Mutating an antibody Fv against an L7ae-like ribosomal protein

The target, a 50S ribosomal protein L7ae-like protein from Oscillospiraceae: MEDTHSLHPRVTGLRQTQKAVAKGLAARVYLACDADPALTEPLAQLCRQAGIPVEQGITMSRLGQACRIDVGCAAAAELKPQ

The starting Fv, with its heavy-chain and light-chain variable domains: VH: EVQLVQSGPELKKPGASVKVSCKASGYNITDSNMNWVRQAPGQGLEWMGWIMTKFGIPTYADDFKGRFVFSLDTSVSTAYLQISSLKAEDTAVYYCERDDDSDNWGQGTLVTVSS VL: DIQVTQSPSSLSASVGDRVTITCITSTDVGDFFNWYQQKPGKVPKLLISGASKLQPGVPSRFSGSGSGTDFTLTISSLQPEDVATYYCLQDFSDIGTFGQGTKVEIK

Predicted structure:
């Protein structure tokens, strides 16, 4: 992940990201490299099974900034066009 | 037809434990996460947390860390809420709710804690 | 945590009146925002998801608007069956937050 200014996830957080993956709505998933792997690795496995691209080079702080929230963010997703 | 059927009302003394069940039918319980919501008598709705049903991993709101445990038994398609060391302020209706934006709630379980 | 402030806490209106209920969040939640109706002794019923998406079977007099931090539920013409408590929910973060509720009564 080179720069967060071009990153526009439409879904933020583990709950909403996992829900988007389960519904087949996620185009790309971001998992924070410094988040607890017990929380992010199950979602990474679901993405691999579904063939969803996963980006893991971003920190919780930078992903939170990209999601425009005041806290760190362990996961986020871009959605497929609807 | 999707249904969430919860266990019946409980009357408990302070210090006891309770386990509320939420049985899912009409879908595979691991297809969606499960939320838990509390409502004390005459009060508003309070979001307690959720369980990631694929792996049984719970997440709790701050006020519910400690005595509240979410769990899952997929062999009987049932989610559970366990509350230990019950206090009078735990008296409430407890709801399970399917986290899929489809408006599927359990009917609620009244837990009454009184001496 | 994301705070949600719902107002008013109660209101009384006549049949046919336009009713407006407001929720304000402490941070931008996009359109991850729901409205629920709860009648006494009943489970909550989802009215509006995604800030403005009316759920199937919900009368068209209900509408939701807003995005970001300011959200409104409107009942364009209050009916007797709309007597209930209404709750908003921010559905953005891993831990959801309900508003405190608005009890709607008929004069």
């Amino acid at each position: 992940m080179e720069d967060t200014h071009s990153l526009h996830p439409r879904v933020t957080g583990l709950r909403q990201t996992q829900k988007a993956v389960a519904k087949g709505l996620a185009a790309r998933v971001y998992l924070a490299c410094d988040a607890d792997p017990a929380l992010t690795e199950p979602l990474a496995q679901l993405c691999r099974q579904a063939g969803i691209p996963v980006e893991q080079g971003i920190t919780m702080s930078r992903l939170g900034q990209a999601c425009r929230i005041d806290v760190g963010c362990a996961a986020a997703a871009e959605l497929k066009p609807q | 037809e999707v249904q969430l059927v919860q266990s019946g009302p409980e009357l408990k003394k302070p210090g006891a434990s309770v386990k509320v069940s939420c049985k899912a039918s009409g879908y595979n319980i691991t297809d969606s996460n499960m939320n838990w919501v509390r409502q004390a008598p005459g009060q508003g709705l309070e979001w307690m947390g959720w369980i990631m049903t694929k792996f049984g991993i719970p997440t709790y709101a701050d006020d519910f860390k400690g005595r509240f445990v979410f769990s899952l038994d997929t062999s009987v398609s049932t989610a559970y809420l366990q509350i230990s060391s019950l206090k009078a302020e735990d008296t409430a209706v407890y709801y399970c709710e399917r986290d899929d934006d489809s408006d599927n709630w359990g009917q609620g379980t009244l837990v009454t804690v009184s001496s | 945590d994301i705070q949600v402030t719902q107002s008013p806490s109660s209101l009384s209106a006549s049949v046919g009146d336009r009713v407006t209920i407001t929720c304000i969040t402490s941070t931008d939640v996009g359109d991850f925002f729901n409205w629920y109706q709860q009648k006494p002794g009943k489970v909550p019923k989802l009215l509006i998801s995604g800030a403005s998406k009316l759920q199937p079977g919900v009368p068209s007099r209900f509408s939701g608007s807003g995005s970001g931090t300011d959200f409104t539920l409107t009942i364009s013409s209050l009916q007797p069956e709309d007597v209930a408590t209404y709750y908003c929910l921010q559905d953005f973060s891993d831990i959801g937050t309900f508003g405190q509720g608005t009890k709607v009564e008929i004069k």

The site covered target residues Arg10 to Gly13, a helical stretch presenting Leu14, Arg15, Gln16, Gln18, Lys19 and Lys23, and a largely nonpolar patch around Ala38, Leu39, Pro42 and Leu46, with Asp36 and Ile69 also nearby. At the start, heavy-chain CDR-H2 covered the nonpolar patch, while CDR-H3 and light-chain CDR-L3 faced the basic residues. Numbering runs sequentially along each chain and follows no antibody scheme. Every structure and binding effect here, however plausible, was computed and not measured.

1. Predicted binding after heavy-chain D99P was greatly reduced. Asp99, in CDR-H3, had formed salt bridges with target Arg15 and Lys19, and with proline there the complex could not be modelled reliably. Proline removes the charge and constrains the backbone, and either could have been responsible. The starting Fv remained the working design.

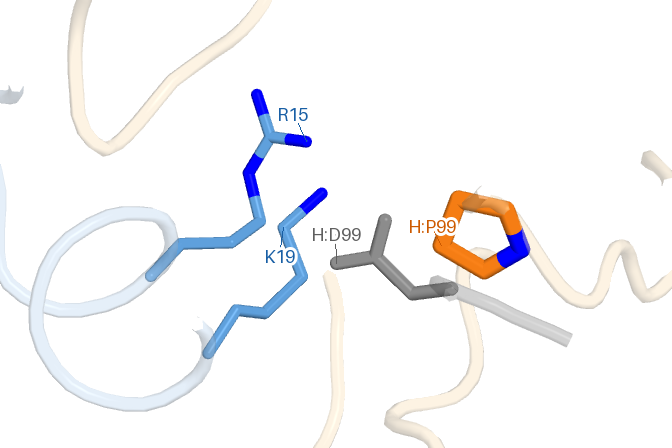
Heavy-chain D99P beside target Arg15 and Lys19, with the old side chain gray, the new one orange and target residues blue. In every panel, a dashed line is a polar contact in that particular model; the discussion ignores those that don't recur across predictions.

2. The predicted effect of heavy-chain N33T + D99Y, judged against the working design, was a large reduction in binding. Asn33, in CDR-H1, had hydrogen-bonded to target Gln18, and tyrosine could not supply the charge of Asp99. No dependable binding arrangement emerged, so the mutations could not be assessed separately. Both were dropped.

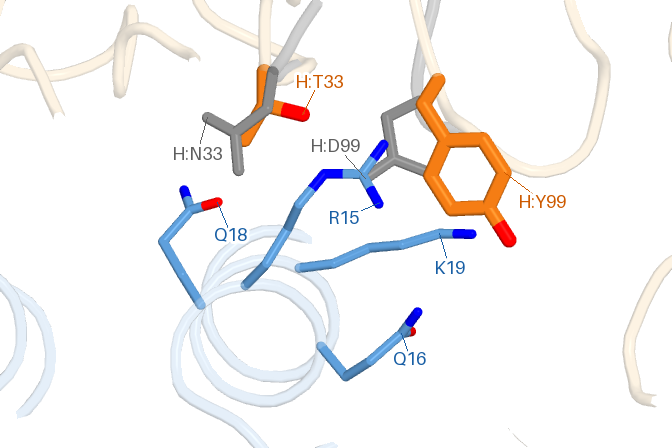
Heavy-chain N33T + D99Y with target Arg15, Gln16, Gln18 and Lys19.

3. With heavy-chain I57L, the computed outcome for binding was essentially no change. Both isoleucine and leucine rested against target Pro42, so this CDR-H2 position seemed indifferent to where the side chain branched. Ile57 was retained.

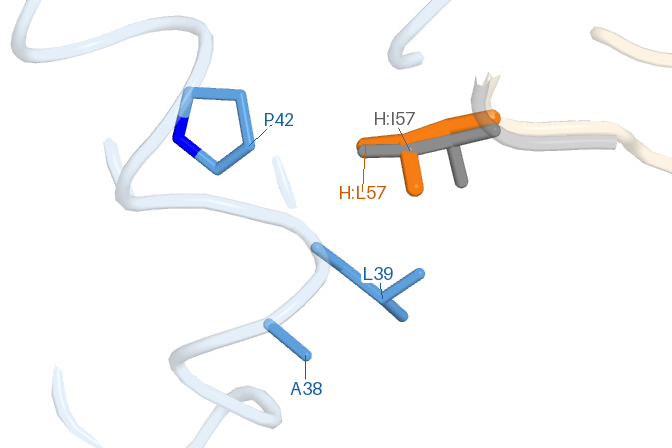
Heavy-chain I57L near target Ala38, Leu39 and Pro42.

4. The heavy-chain M52F + F55A mutant was predicted to bind better than the working design. Met52 had contacted target Gln18 and Pro42, and Phe52 reached Leu14 and Leu39 as well. Phe55 had lain against target Pro42 and Leu46, whereas Ala55 only grazed Ala38 and Pro42. Heavy-chain Ile57 also gained contact with target Ala38, and heavy-chain Asp101 with Lys19. An aromatic ring may have filled the hydrophobic patch better from position 52, though neither mutation was tested alone. The pair was carried forward.

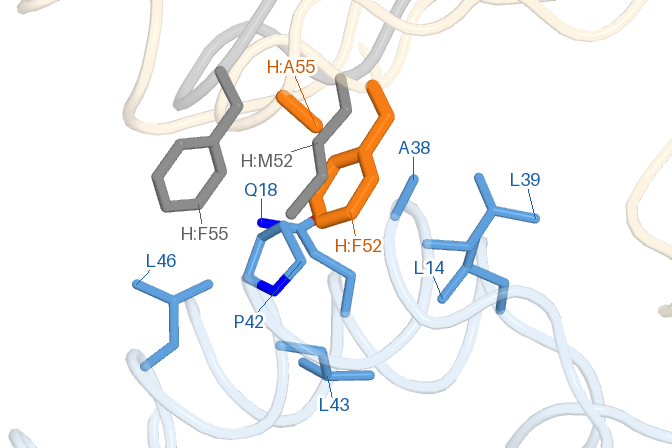
Heavy-chain M52F + F55A among target Leu14, Gln18, Ala38, Leu39, Pro42, Leu43 and Leu46.

5. With light-chain D91E, binding was expected to increase relative to the working design. Glu91, in CDR-L3, kept the salt bridges and backbone hydrogen bonds that aspartate had made around target Arg15, Gln16 and Lys19, but gave up a further hydrogen bond to Gln16. Light-chain Ser93 settled against target Thr12, and heavy-chain Asp99 replaced Asp101 in nestling against Lys19. The longer acid perhaps met the basic side chains at a more comfortable distance. Glu91 joined the working design.

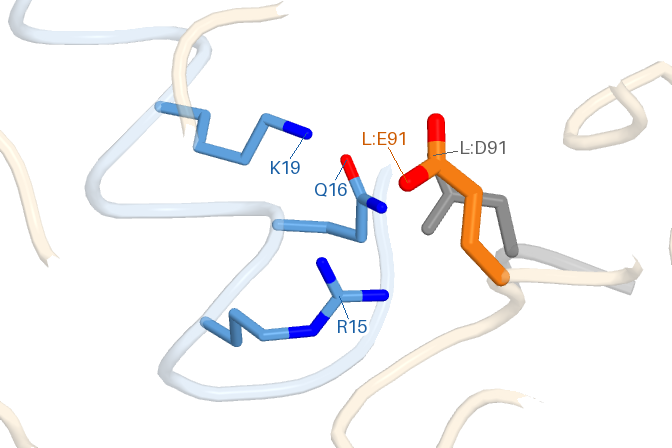
Light-chain D91E facing target Arg15, Gln16 and Lys19.

6. Under light-chain S93N + D94W, modelled affinity fell sharply. Ser93 had hydrogen-bonded to the backbone of target Thr12, and Asp94 to that of Leu14 and Arg15. The mutant could not be placed on the target with confidence. Aspartate suits the exposed backbone amides at the start of a helix, and a bulky tryptophan probably could not substitute, although Asn93 may have contributed. Neither mutation was kept.

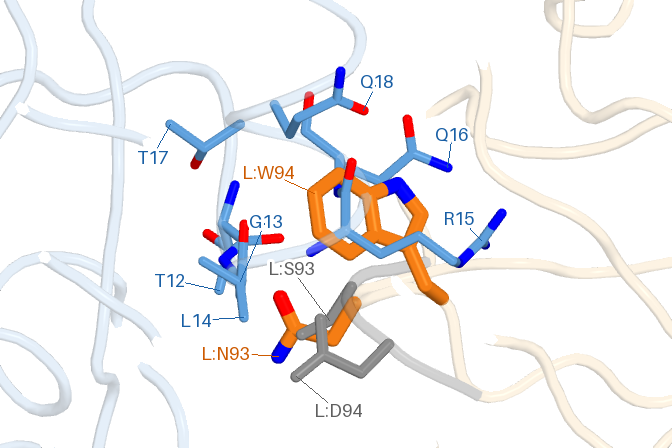
Light-chain S93N + D94W overlaid on the earlier design's pose, with target residues Thr12 through Gln18.

7. Predicted binding after heavy-chain I57A was about unchanged. Ile57 by now sat against target Ala38 and Leu39, while alanine merely brushed Leu39. Together with the leucine result, this suggested that the side chain contributed little. The working design kept isoleucine.

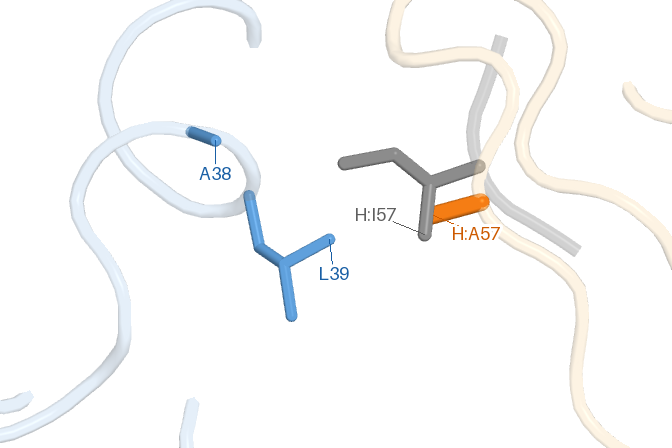
Heavy-chain I57A next to target Ala38 and Leu39.

8. The computed effect of heavy-chain D100I was a steep reduction in binding. Asp100 had only skimmed target Lys19 and Lys23, whereas isoleucine made nonpolar contact with Ala22 and Lys23. Contacts were reshuffled elsewhere, with heavy-chain Asp99 fitting less closely against target Lys19 and light-chain Ser93 against Thr12. These shifts hardly explained so large a loss. The aspartate may have provided longer-range attraction or helped shape CDR-H3, and it stayed.

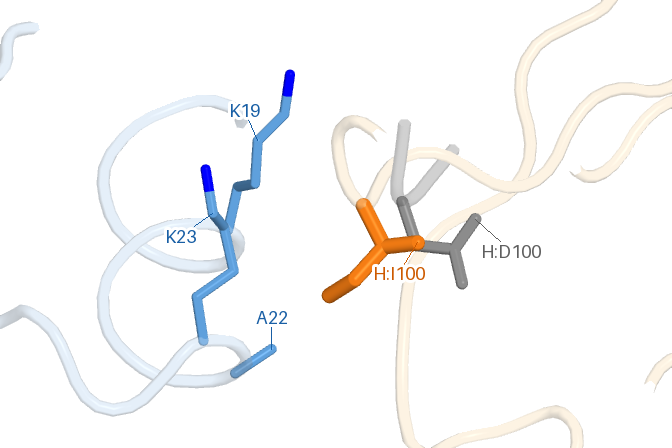
Heavy-chain D100I alongside target Lys19, Ala22 and Lys23.

9. For heavy-chain A55H + light-chain S93G, the predicted outcome was a severe decline. His55 fitted against target Ala38 and Pro42 more closely than alanine had, and hydrogen-bonded to the Ala38 backbone. Gly93 lost serine's contacts with target Thr12 but kept its backbone hydrogen bond to Arg15. Glycine might have loosened CDR-L3, or histidine might have been costly to bury, but the contacts did not settle it. Both were discarded.

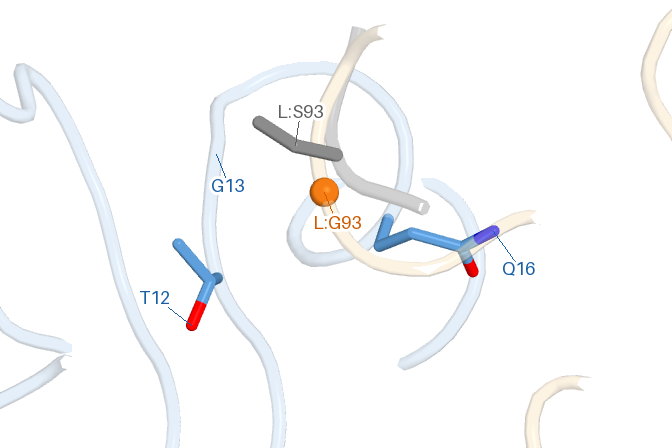
Light-chain S93G near target Thr12, Gly13 and Gln16.

10. The heavy-chain A55S + D99T mutant was predicted to bind far worse than the working design. Ser55 made no lasting contact, and Thr99 lost both salt bridges, only just reaching target Lys19. The Fv shifted, breaking the salt bridge from heavy-chain Asp101 to Lys19 and the backbone hydrogen bonds from light-chain Glu91 and Ser93 to Arg15. Losing the Asp99 charge was the likelier cause, though it was not isolated. The pair was not adopted.

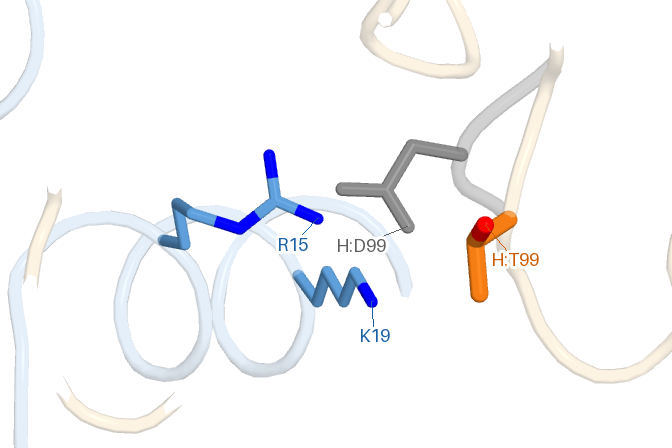
Heavy-chain D99T with target Arg15 and Lys19.

11. With light-chain S93A, binding was expected to stay roughly level. Alanine lost the contacts with target Thr12 and preserved the backbone hydrogen bond to Arg15. Small gains appeared elsewhere, including a hydrogen bond from light-chain Glu91 to target Gln16. The serine hydroxyl therefore looked dispensable, and its loss alone probably did not explain mutant 9. Ser93 remained in place.

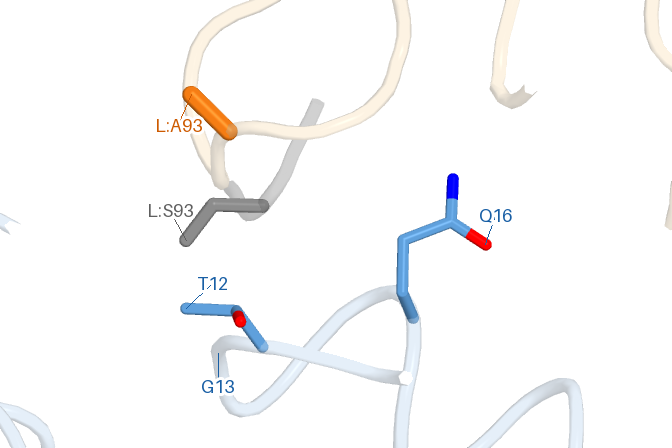
Light-chain S93A beside target Thr12, Gly13 and Gln16.

12. Under heavy-chain D99A + light-chain E91N, predicted affinity dropped a long way. Both acids had paired with target Arg15 and Lys19, and without them the model found no convincing complex. Those basic residues had presumably lost their main charge partners, so both acids were retained.

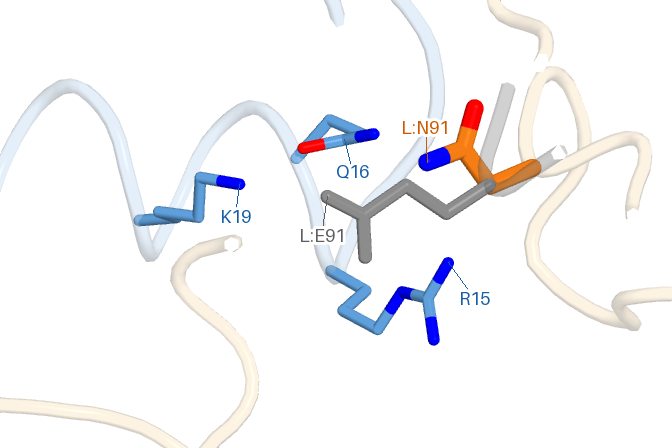
Light-chain E91N opposite target Arg15, Gln16 and Lys19.

13. Modelled binding after heavy-chain D99Y, this time on its own, was drastically reduced. Tyrosine replaced the acid bridging target Arg15 and Lys19, and the binding arrangement again became uncertain. This mutation could thus have accounted for mutant 2 without N33T. Every replacement tried at position 99 had removed the charge, which pointed to the carboxylate as the feature needed. Asp99 stayed.

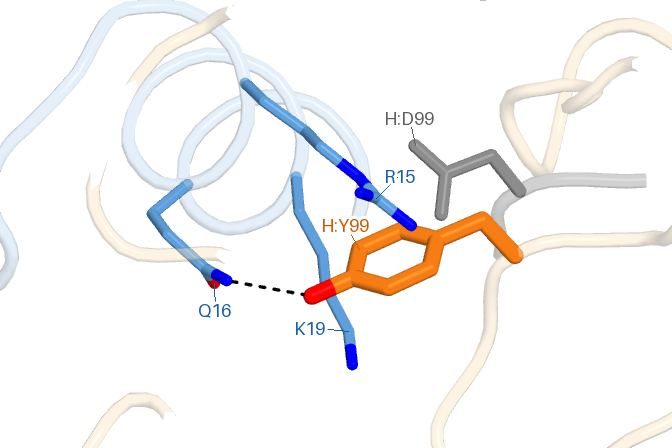
Heavy-chain D99Y with target Arg15, Gln16 and Lys19.

14. The predicted effect of heavy-chain D101F was a reduction in binding. Asp101, in CDR-H3, had salt-bridged to target Lys19 and Lys23, while phenylalanine simply leaned against both. A ring can contact a lysine's hydrocarbon stem, but that apparently did not repay the lost charge pairing. The penalty was milder than at position 99, and the mutation was dropped.

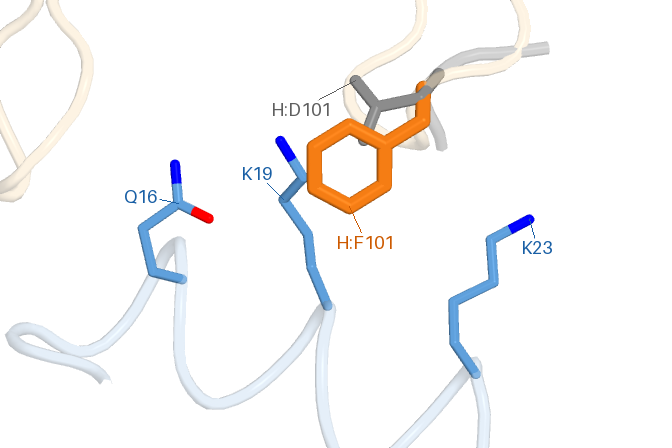
Heavy-chain D101F against target Gln16, Lys19 and Lys23.

15. For heavy-chain N33G, the computed outcome was an improvement in binding. Glycine gave up asparagine's hydrogen bond to target Gln18 and was left only faintly in touch with it. Heavy-chain Lys54 took over that bond and traded contact with target Leu46 for Pro42, while heavy-chain Asp101 drew closer to Lys23. Removing the side chain may have let CDR-H2 settle more favorably around Gln18. This became the working design.

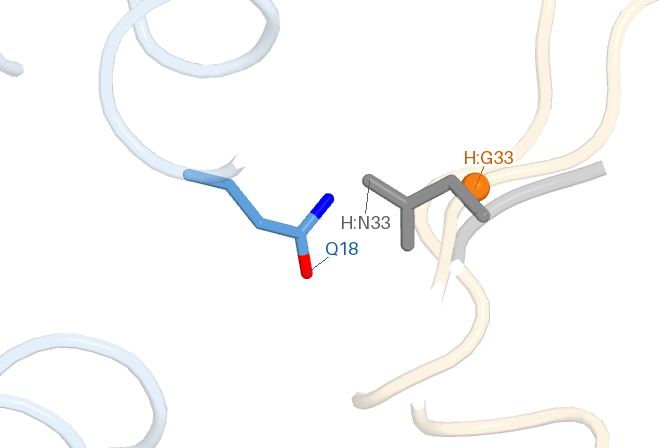
Heavy-chain N33G near target Gln18.

16. The light-chain E91R mutant was predicted to bind much worse than the working design. Glu91 had salt-bridged to target Arg15 and Lys19, and with arginine there no trustworthy complex was obtained. Repulsion between like charges, perhaps with added crowding, was the probable reason. Glu91 was kept.

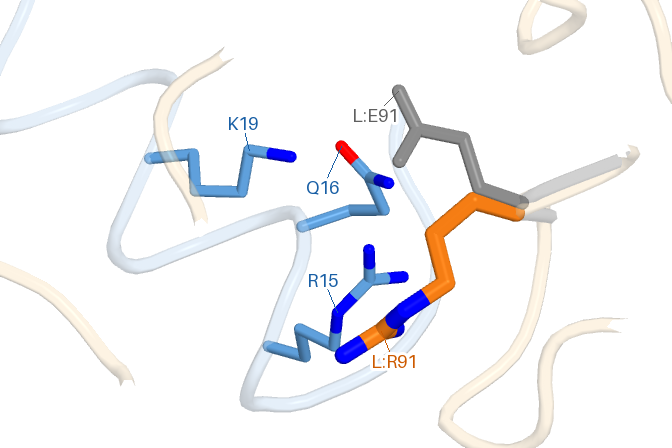
Light-chain E91R superimposed on the earlier design's pose, with target Arg15, Gln16 and Lys19.

The best design overall was mutant 15, carrying heavy-chain N33G + M52F + F55A and light-chain D91E. It had a confidently modelled interface and was predicted to bind far better than the starting Fv.

Its sequence was: VH: EVQLVQSGPELKKPGASVKVSCKASGYNITDSGMNWVRQAPGQGLEWMGWIFTKAGIPTYADDFKGRFVFSLDTSVSTAYLQISSLKAEDTAVYYCERDDDSDNWGQGTLVTVSS VL: DIQVTQSPSSLSASVGDRVTITCITSTDVGDFFNWYQQKPGKVPKLLISGASKLQPGVPSRFSGSGSGTDFTLTISSLQPEDVATYYCLQEFSDIGTFGQGTKVEIK

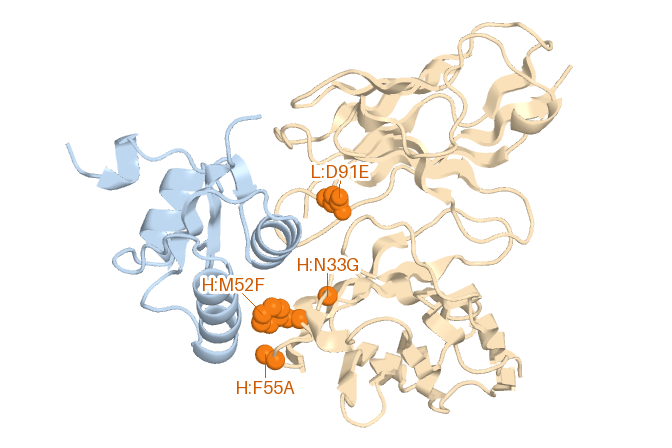
The whole final complex, with the target pale blue, the binder pale orange and side chains that differ from the start as orange spheres.

Above all, the predictions favored acids facing target Arg15, Lys19 and Lys23. That meant aspartate at heavy-chain 99 and 101, and glutamate in preference to aspartate at light-chain 91. Heavy-chain Asp100 was worth keeping despite its scant direct contact. Light-chain Asp94 also looked well suited to the target backbone at Leu14 and Arg15, though it was never mutated alone.

On the nonpolar side, the predictions favored heavy-chain Phe52 over target Leu14, Leu39 and Pro42, together with a small Ala55. Glycine was preferred at heavy-chain 33, with Lys54 bonding to target Gln18. Heavy-chain Trp47 and Trp50 and light-chain Phe32 and Phe92 supplied further packing but went untested. Heavy-chain 57 tolerated leucine or alanine, and light-chain 93 tolerated alanine. The things to avoid were neutralizing or reversing the acidic cluster, and trading its charges for hydrophobic contact.